The target is a guanylate cyclase domain-containing protein from Lachnospiraceae.

Target sequence: MSNEPNGFAKYLVIFVDILGSQNRVDFQETYKINKIFHEELERNKQNDMMHTVYFRKIYTFSDCAYIFYGFKDGISDERKDEGELFKVALCNCEPIFLRFIKERILFRGGISYGDAYVDPSKSMFFGDAVNKAYKMESEIAIHPRIVIDDYIAEAVLENISSVKYKIVAKNPEYISILGGGTGS

Starting binder sequence: MLEIFELKPGFYFVYAKVEREGKTFKIYLLISNGIKIGQSIKGAKTPEDREFVDRVIEEIVEYVNS

Folding the sequences together gives this model.
Amino acid sequence: MSNEPNGFAKYLVIFVDILGSQNRVDFQETYKINKIFHEELERNKQNDMMHTVYFRKIYTFSDCAYIFYGFKDGISDERKDEGELFKVALCNCEPIFLRFIKERILFRGGISYGDAYVDPSKSMFFGDAVNKAYKMESEIAIHPRIVIDDYIAEAVLENISSVKYKIVAKNPEYISILGGGTGS
Amino acid sequence: MLEIFELKPGFYFVYAKVEREGKTFKIYLLISNGIKIGQSIKGAKTPEDREFVDRVIEEIVEYVNS
């Protein structure tokens, strides 16, 4: 195989779409949505530790956004802890979703992990992870929610379990009242 | 099986493993201040599976909020 380099790297990609848009765009509502995205991500940057290894970038378009989390260029493989990257991304984005809920902004979206190209100096991004995040958004139920790639969920669980410092509750005997009884 | 992990104050990652009629479902939830904001479901292949899992998720959210 020709091993000609390409620009793809691994990114956690978040696609968020705002629901309930009308045919006519309202300036104040749209500006508020975009402001929430940018303010919360800027707050995350201000809270970063001095030697963070994480890259993040957001692109907003009308009533949707793509948010990228990855490792900075030049980071050695042994410093690339995917589980920690995923935890950072989820913790960084949680306040955005919480503010949307508090502001009665309905949203849906998907979170994927995989190959993407992200040009930090241009509005240019593409890749399988970008497409997957967009496609996952189309499976939204009637409640606000984000669909998360099972690879991400499994990696977070493994990371948490390996360090085991944040367990709030553990119930190995949990049985669903719907499935643990007589007849399913 | 149900495990609840606090990622940060008020923000939880929940793992549930449930079995029904020989099928195993793995359910991962993100819950912020009692509100489910994200999920991942493994093992639900049919509409009946998804309906069951959705009801289990409602049960779990109620449990976390109790």
């Amino acid at each position: 195989m020709s091993n000609e380099p390409n620009g793809f790297a691994k990114y956690l990609v978040i696609f968020v779409d705002i629901l309930g848009s009308q045919n006519r765009v309202d300036f104040q509502e749209t500006y508020k949505i975009n402001k929430i995205f940018h303010e919360e991500l800027e707050r995350n940057k201000q809270n970063d530790m001095m030697h963070t290894v994480y890259f993040r970038k957001i692109y907003t378009f009308s009533d949707c956004a793509y948010i990228f989390y990855g490792f900075k260029d030049g980071i050695s493989d042994e410093r690339k802890d995917e589980g920690e990257l995923f935890k950072v991304a989820l913790c960084n984005c949680e306040p955005i979703f919480l503010r949307f809920i508090k502001e009665r902004i309905l949203f849906r979206g998907g979170i994927s992990y995989g190959d993407a190209y992200v040009d930090p100096s241009k509005s240019m991004f593409f890749g399988d992870a970008v497409n997957k995040a967009y496609k996952m958004e189309s499976e939204i139920a009637i409640h606000p929610r984000i669909v998360i790639d099972d690879y991400i969920a499994e990696a977070v669980l493994e990371n948490i379990s390996s360090v085991k410092y944040k367990i709030v509750a553990k119930n190995p005997e949990y049985i669903s009242i719907l499935g643990g009884g007589t007849g399913s | 099986m149900l495990e609840i992990f606090e990622l940060k104050p008020g923000f939880y990652f929940v793992y549930a493993k449930v079995e029904r009629e020989g099928k195993t479902f793995k359910i991962y939830l993100l819950i912020s201040n009692g509100i489910k904001i994200g999920q991942s479901i493994k093992g639900a292949k049919t509409p009946e599976d998804r309906e069951f899992v959705d009801r289990v998720i409602e049960e779990i959210v109620e449990y976390v909020n109790s």

All structures and binding outcomes described here are computed predictions rather than measurements.

The first variant, E3Q/K8L/F11N, alters the binder's first two strands. E3 grazes the target's L157 and A169, K8 forms a salt bridge with target E94 and a hydrogen bond to the C91 backbone, and F11 rests against target L90, C91 and E94. Together the replacements are predicted to weaken the interaction greatly. L8 keeps only nonpolar contact with C91, while N11 hydrogen-bonds to E94 but leaves L90 and C91. Uncovering that hydrophobic patch may be costly, although no replacement is tested alone.

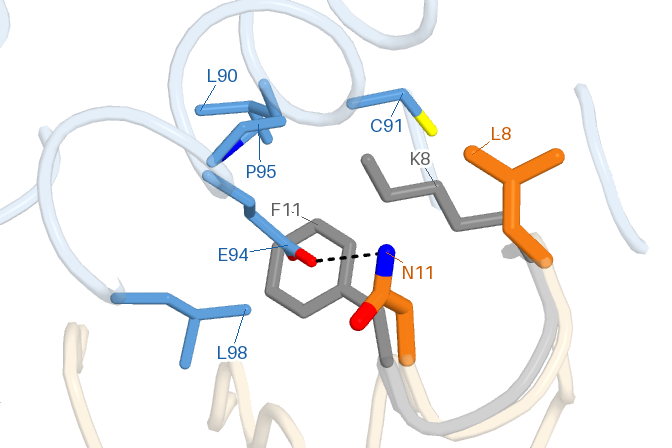
F11N and K8L beside target L90, C91 and E94, with old side chains gray, new ones orange and target residues blue. The close-ups each come from a single predicted structure, whose polar contacts are dashed; the text goes by what most predictions agree on, which may be fewer bonds.

Q39R/R55F changes strand 4 residue Q39, which pairs through its backbone with target I146 and I148, and helix residue R55, which touches target L178. It leaves a weaker predicted binder than the starting design, still the current lead. The pairing survives, but F55 makes no lasting contact and the binder's F52 also leaves L178, suggesting a loosened helix.

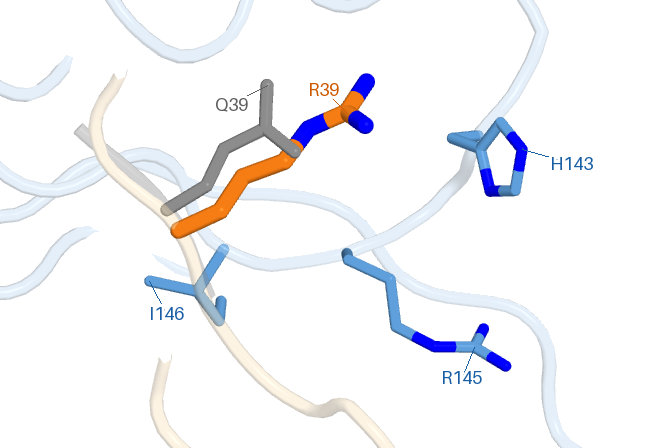
Q39R near target H143, R145 and I146.

L30W/K42A replaces a strand 3 leucine lying against target L90 and I148, and a lysine salt-bridged to target E154. There is reason to expect binding that is neither stronger nor weaker. W30 keeps both partners and reaches target A153, while the binder's Y28 gains a hydrogen bond to E154, perhaps offsetting the lost bridge. The current lead stands.

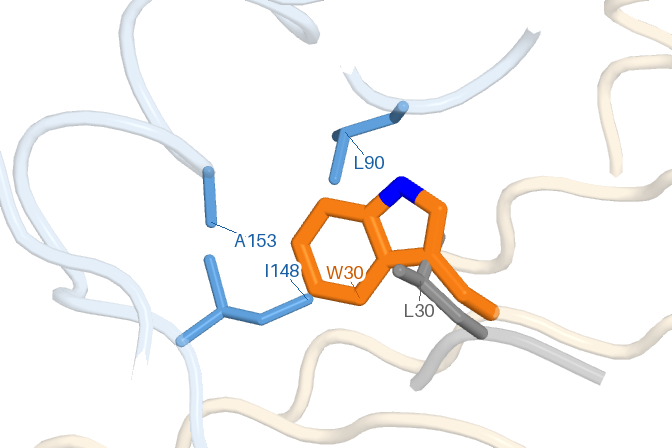
W30 from L30W among target L90, I148 and A153.

F5D replaces a strand 1 ring that lies across target L157, I160 and I167. With this replacement, predicted binding weakens. The binder shifts, and D5 reaches only I160. A short, charged side chain is probably a poor cover for this hydrophobic surface.

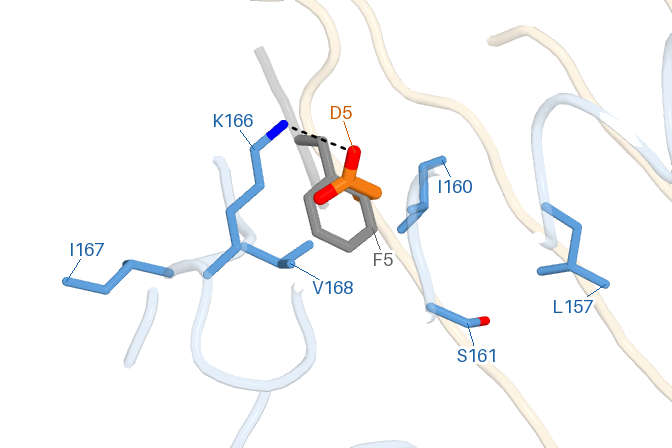
F5D beside target L157, I160 and I167.

In K8N/S40A/R50Q, the binder gives up K8, with its bonds to target C91 and E94, and S40, which hydrogen-bonds to the target's I148 backbone. Helix residue R50 has no lasting target contact. As a result of these replacements, predicted affinity increases, and the variant becomes the current lead. N8 only brushes C91, A40 still touches I148, and Q50 stays clear. The contacts do not explain the gain, but the lost polar bonds appear dispensable.

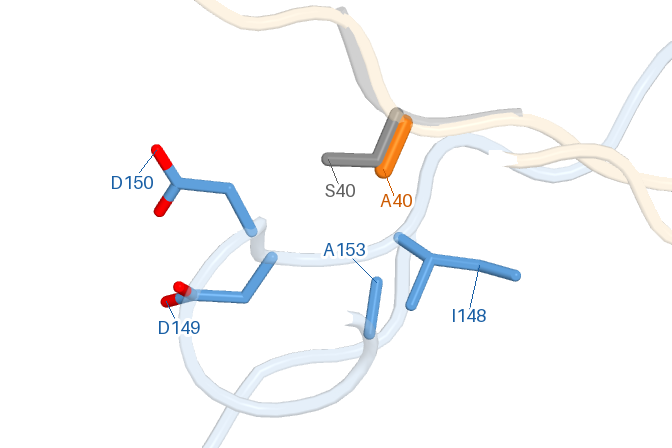
S40A near target I148, D149 and D150.

L7D replaces the strand 1 leucine nestled among target C91, I160 and Y165. The thing to know about it is that it sharply weakens the predicted interaction. D7 hydrogen-bonds to Y165 but loses I160, and the binder's F13 slips off target A153 and L157. The new bond probably cannot repay the cost of placing a carboxylate in nonpolar surroundings.

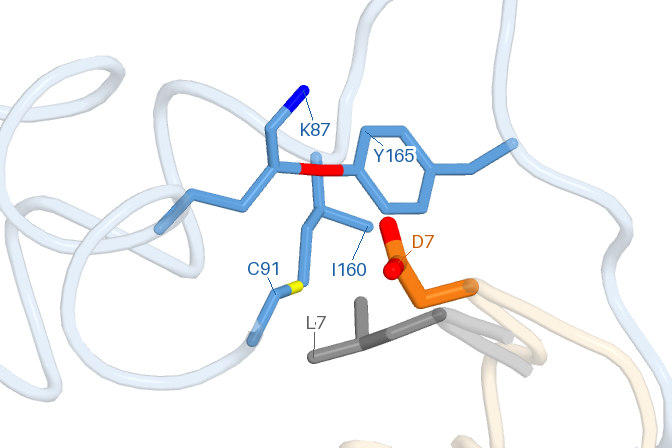
L7D among target C91, I160 and Y165.

F13M changes the strand 2 residue facing A153, V156, L157 and I160 on a target helix. It leaves a binder predicted to be about as good, and the current lead is kept. M13 retains all but I160, suggesting that a flexible hydrophobic chain can do most of the ring's work.

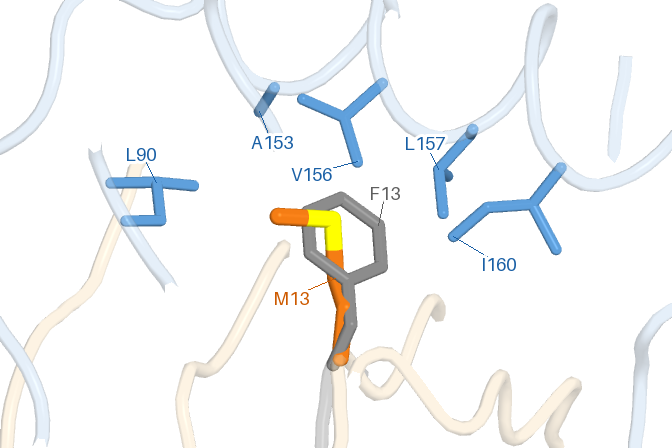
F13M against target A153, V156, L157 and I160.

L7S/F13E/I37M replaces the same L7 and F13, both beside target I160, and strand 4 residue I37, which touches target E94 and F97 and pairs with I146. There is reason to expect far weaker binding. No reliable binding arrangement emerges, so new contacts cannot be described. Making both 7 and 13 polar is a plausible cause, and the effect of M37 remains unknown.

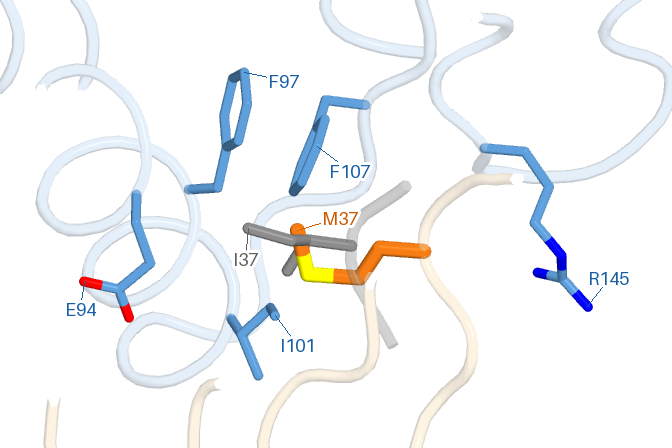
I37M near target E94, F97 and I101.

F5I/Q39V places branched side chains at F5, over target L157, I160 and I167, and at Q39, paired with target I146 and I148. With these replacements, modelled binding weakens. V39 preserves the pairing and touches target R145, but I5 reaches only I160, as aspartate did. Position 5 may need reach as well as hydrophobicity, though V39 could share the blame.

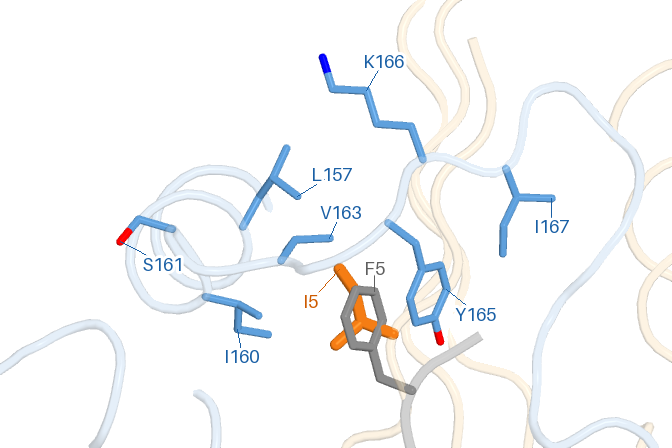
F5I beside target L157, I160 and I167.

E6F/Q39W/I60L changes strand 1 residue E6, paired through its backbone with target K166, along with Q39 at the I146/I148 pairing and helix residue I60, which has no lasting contact. As a result, predicted affinity falls steeply. F6, W39 and L60 find new target partners in I167, H143/V147 and Y174, respectively. However, the backbone bonds from binder 6 to K166 and from binder I4 to target A169 disappear. Added contact apparently does not compensate for a frayed strand pairing.

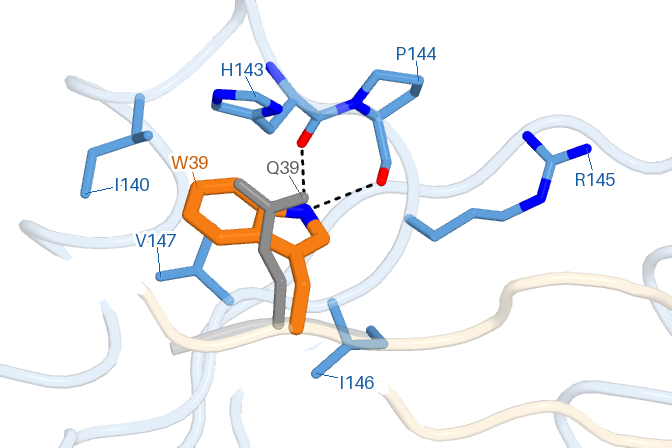
Q39W near target H143, I146 and V147.

Q39A/Y63F trims Q39, at the same pairing, and removes the hydroxyl from helix residue Y63, which skims target A169. The variant is predicted to leave the interaction essentially alone and is not carried forward. A39 retains the backbone bonds and F63 makes no lasting contact, so position 39 seems to act mainly through its main chain.

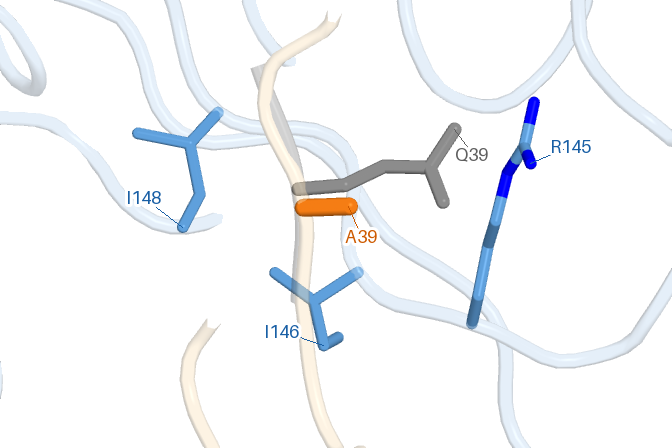
Q39A beside target R145, I146 and I148.

L30M/V64I changes L30, against target L90 and I148, and helix residue V64, which has no persistent target contact. The pair leaves a stronger predicted binder, which becomes the current lead. M30 touches the same residues and I64 stays off the target. Methionine may fit more comfortably, or isoleucine may steady the binder's fold, but the contacts do not settle this.

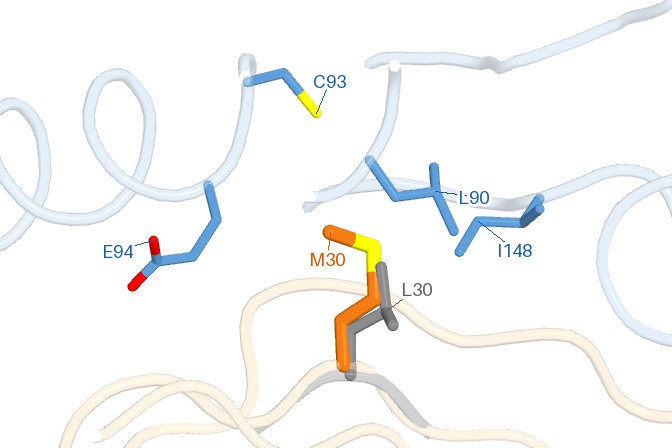
L30M beside target L90 and I148.

I37F/E59R/Y63F replaces I37, against target E94, F97 and I101, together with helix residues E59, against target I177, and Y63, faintly touching target A169. There is reason to expect weaker binding. F37 loses I101 and R59 only skims I177 and L178, although F63 gains target K170, N171 and Y174. Since Y63F was tolerated earlier, the other replacements are likelier causes.

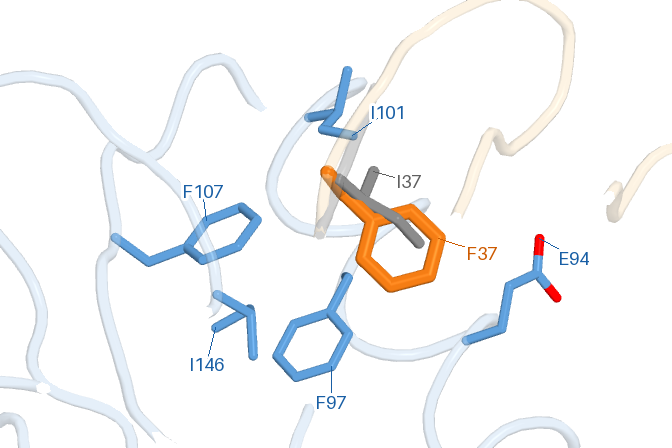
I37F near target E94, F97 and I101.

K36M replaces a strand 4 lysine that just brushes target P144. With it, predicted binding improves, and the variant becomes the current lead. M36 itself makes no lasting contact, but the binder's M1 gains backbone bonding to target Y174 and its Q39 a hydrogen bond to target R145. The benefit seems indirect, perhaps from removing a positive charge near R145.

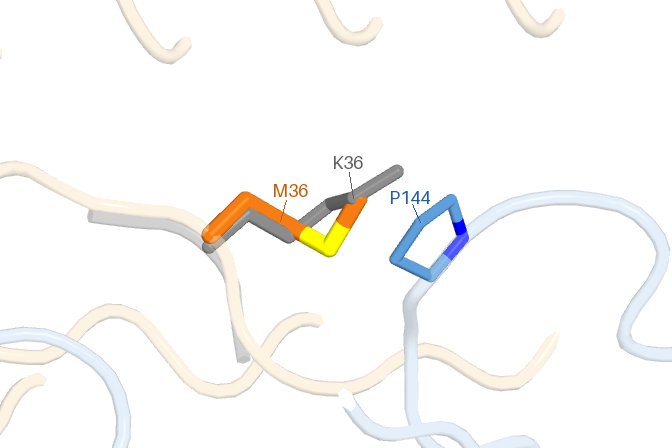
K36M near target P144.

E59R, on its own, reverses the charge of the helix residue now resting against target I177 and L178. As a result, predicted affinity decreases. R59 keeps L178 and gains a backbone hydrogen bond with target Y174, but loses I177, and the binder's M1 and I4 lose their backbone bonds to target Y174 and V168. The longer side chain may disturb the neighboring strand pairing.

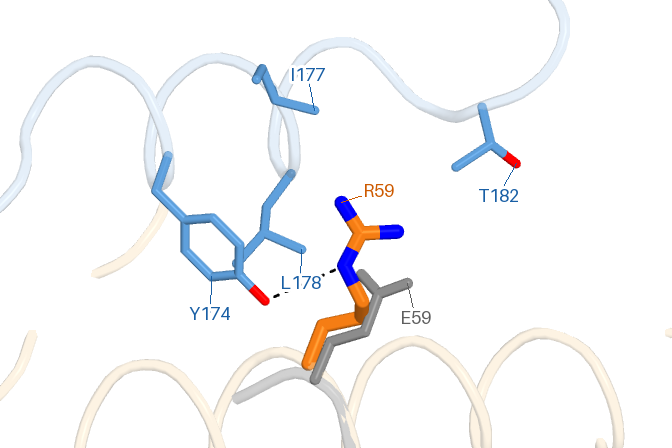
E59R near target Y174, I177 and L178.

E3K/L7I/E59D changes E3, which grazes target L157, L7, among target C91, I160 and Y165, and E59, against target I177 and L178. The combination is predicted to weaken the interaction severely. K3 makes no lasting contact, I7 loses Y165, D59 loses I177, and the binder's M1 again parts from target Y174. Even conservative changes of shape may matter here, though their effects cannot be separated from the charge reversal at 3.

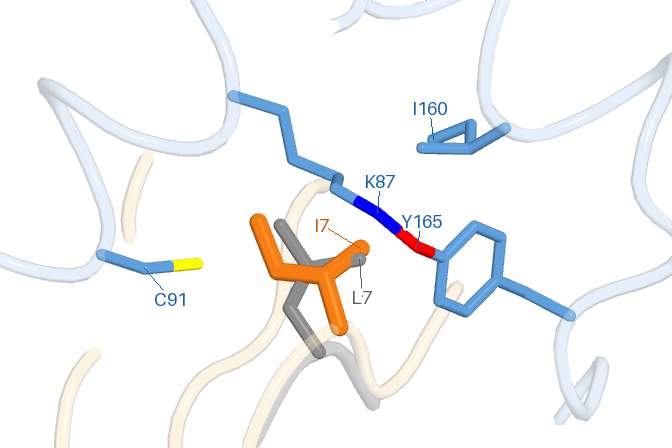
L7I among target C91, I160 and Y165.

The best design overall is the K36M variant, carrying K8N/L30M/K36M/S40A/R50Q/V64I. It is predicted to bind far better than the starting design, with a confidently modelled interface.

Final binder sequence: MLEIFELNPGFYFVYAKVEREGKTFKIYLMISNGIMIGQAIKGAKTPEDQEFVDRVIEEIVEYINS

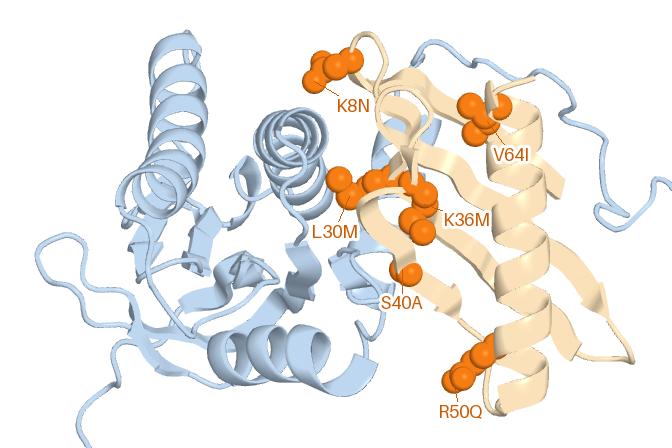
The final complex, with the target pale blue, the binder pale orange and side chains that differ from the start as orange spheres.

The predictions favor a binder that lays a hydrophobic sheet across the target's helices and secures both edges with backbone hydrogen bonds. At one edge, binder positions 1, 4 and 6 pair with target Y174, V168 and K166. At the other, 37 and 39 pair with target I146 and I148.

Between these edges, the favored binder has phenylalanine at 5 to span target L157, I160 and I167, leucine at 7 to fit among C91, I160 and Y165, and phenylalanine or methionine at 13 against the A153–L157 stretch. With less direct evidence, it keeps F11 over target L90 and C91, methionine at 30 against L90 and I148, and isoleucine at 37 beside F97. Methionine is preferred to lysine at binder 36, and glutamate to arginine at 59. Glutamine or alanine suffices at 39, and the salt bridges from 8 and 42 appear optional.

The predictions argue against putting charged or small polar side chains on the hydrophobic face, above all at binder 5 and 7, and against adding bulk that gains contacts at the expense of strand pairing.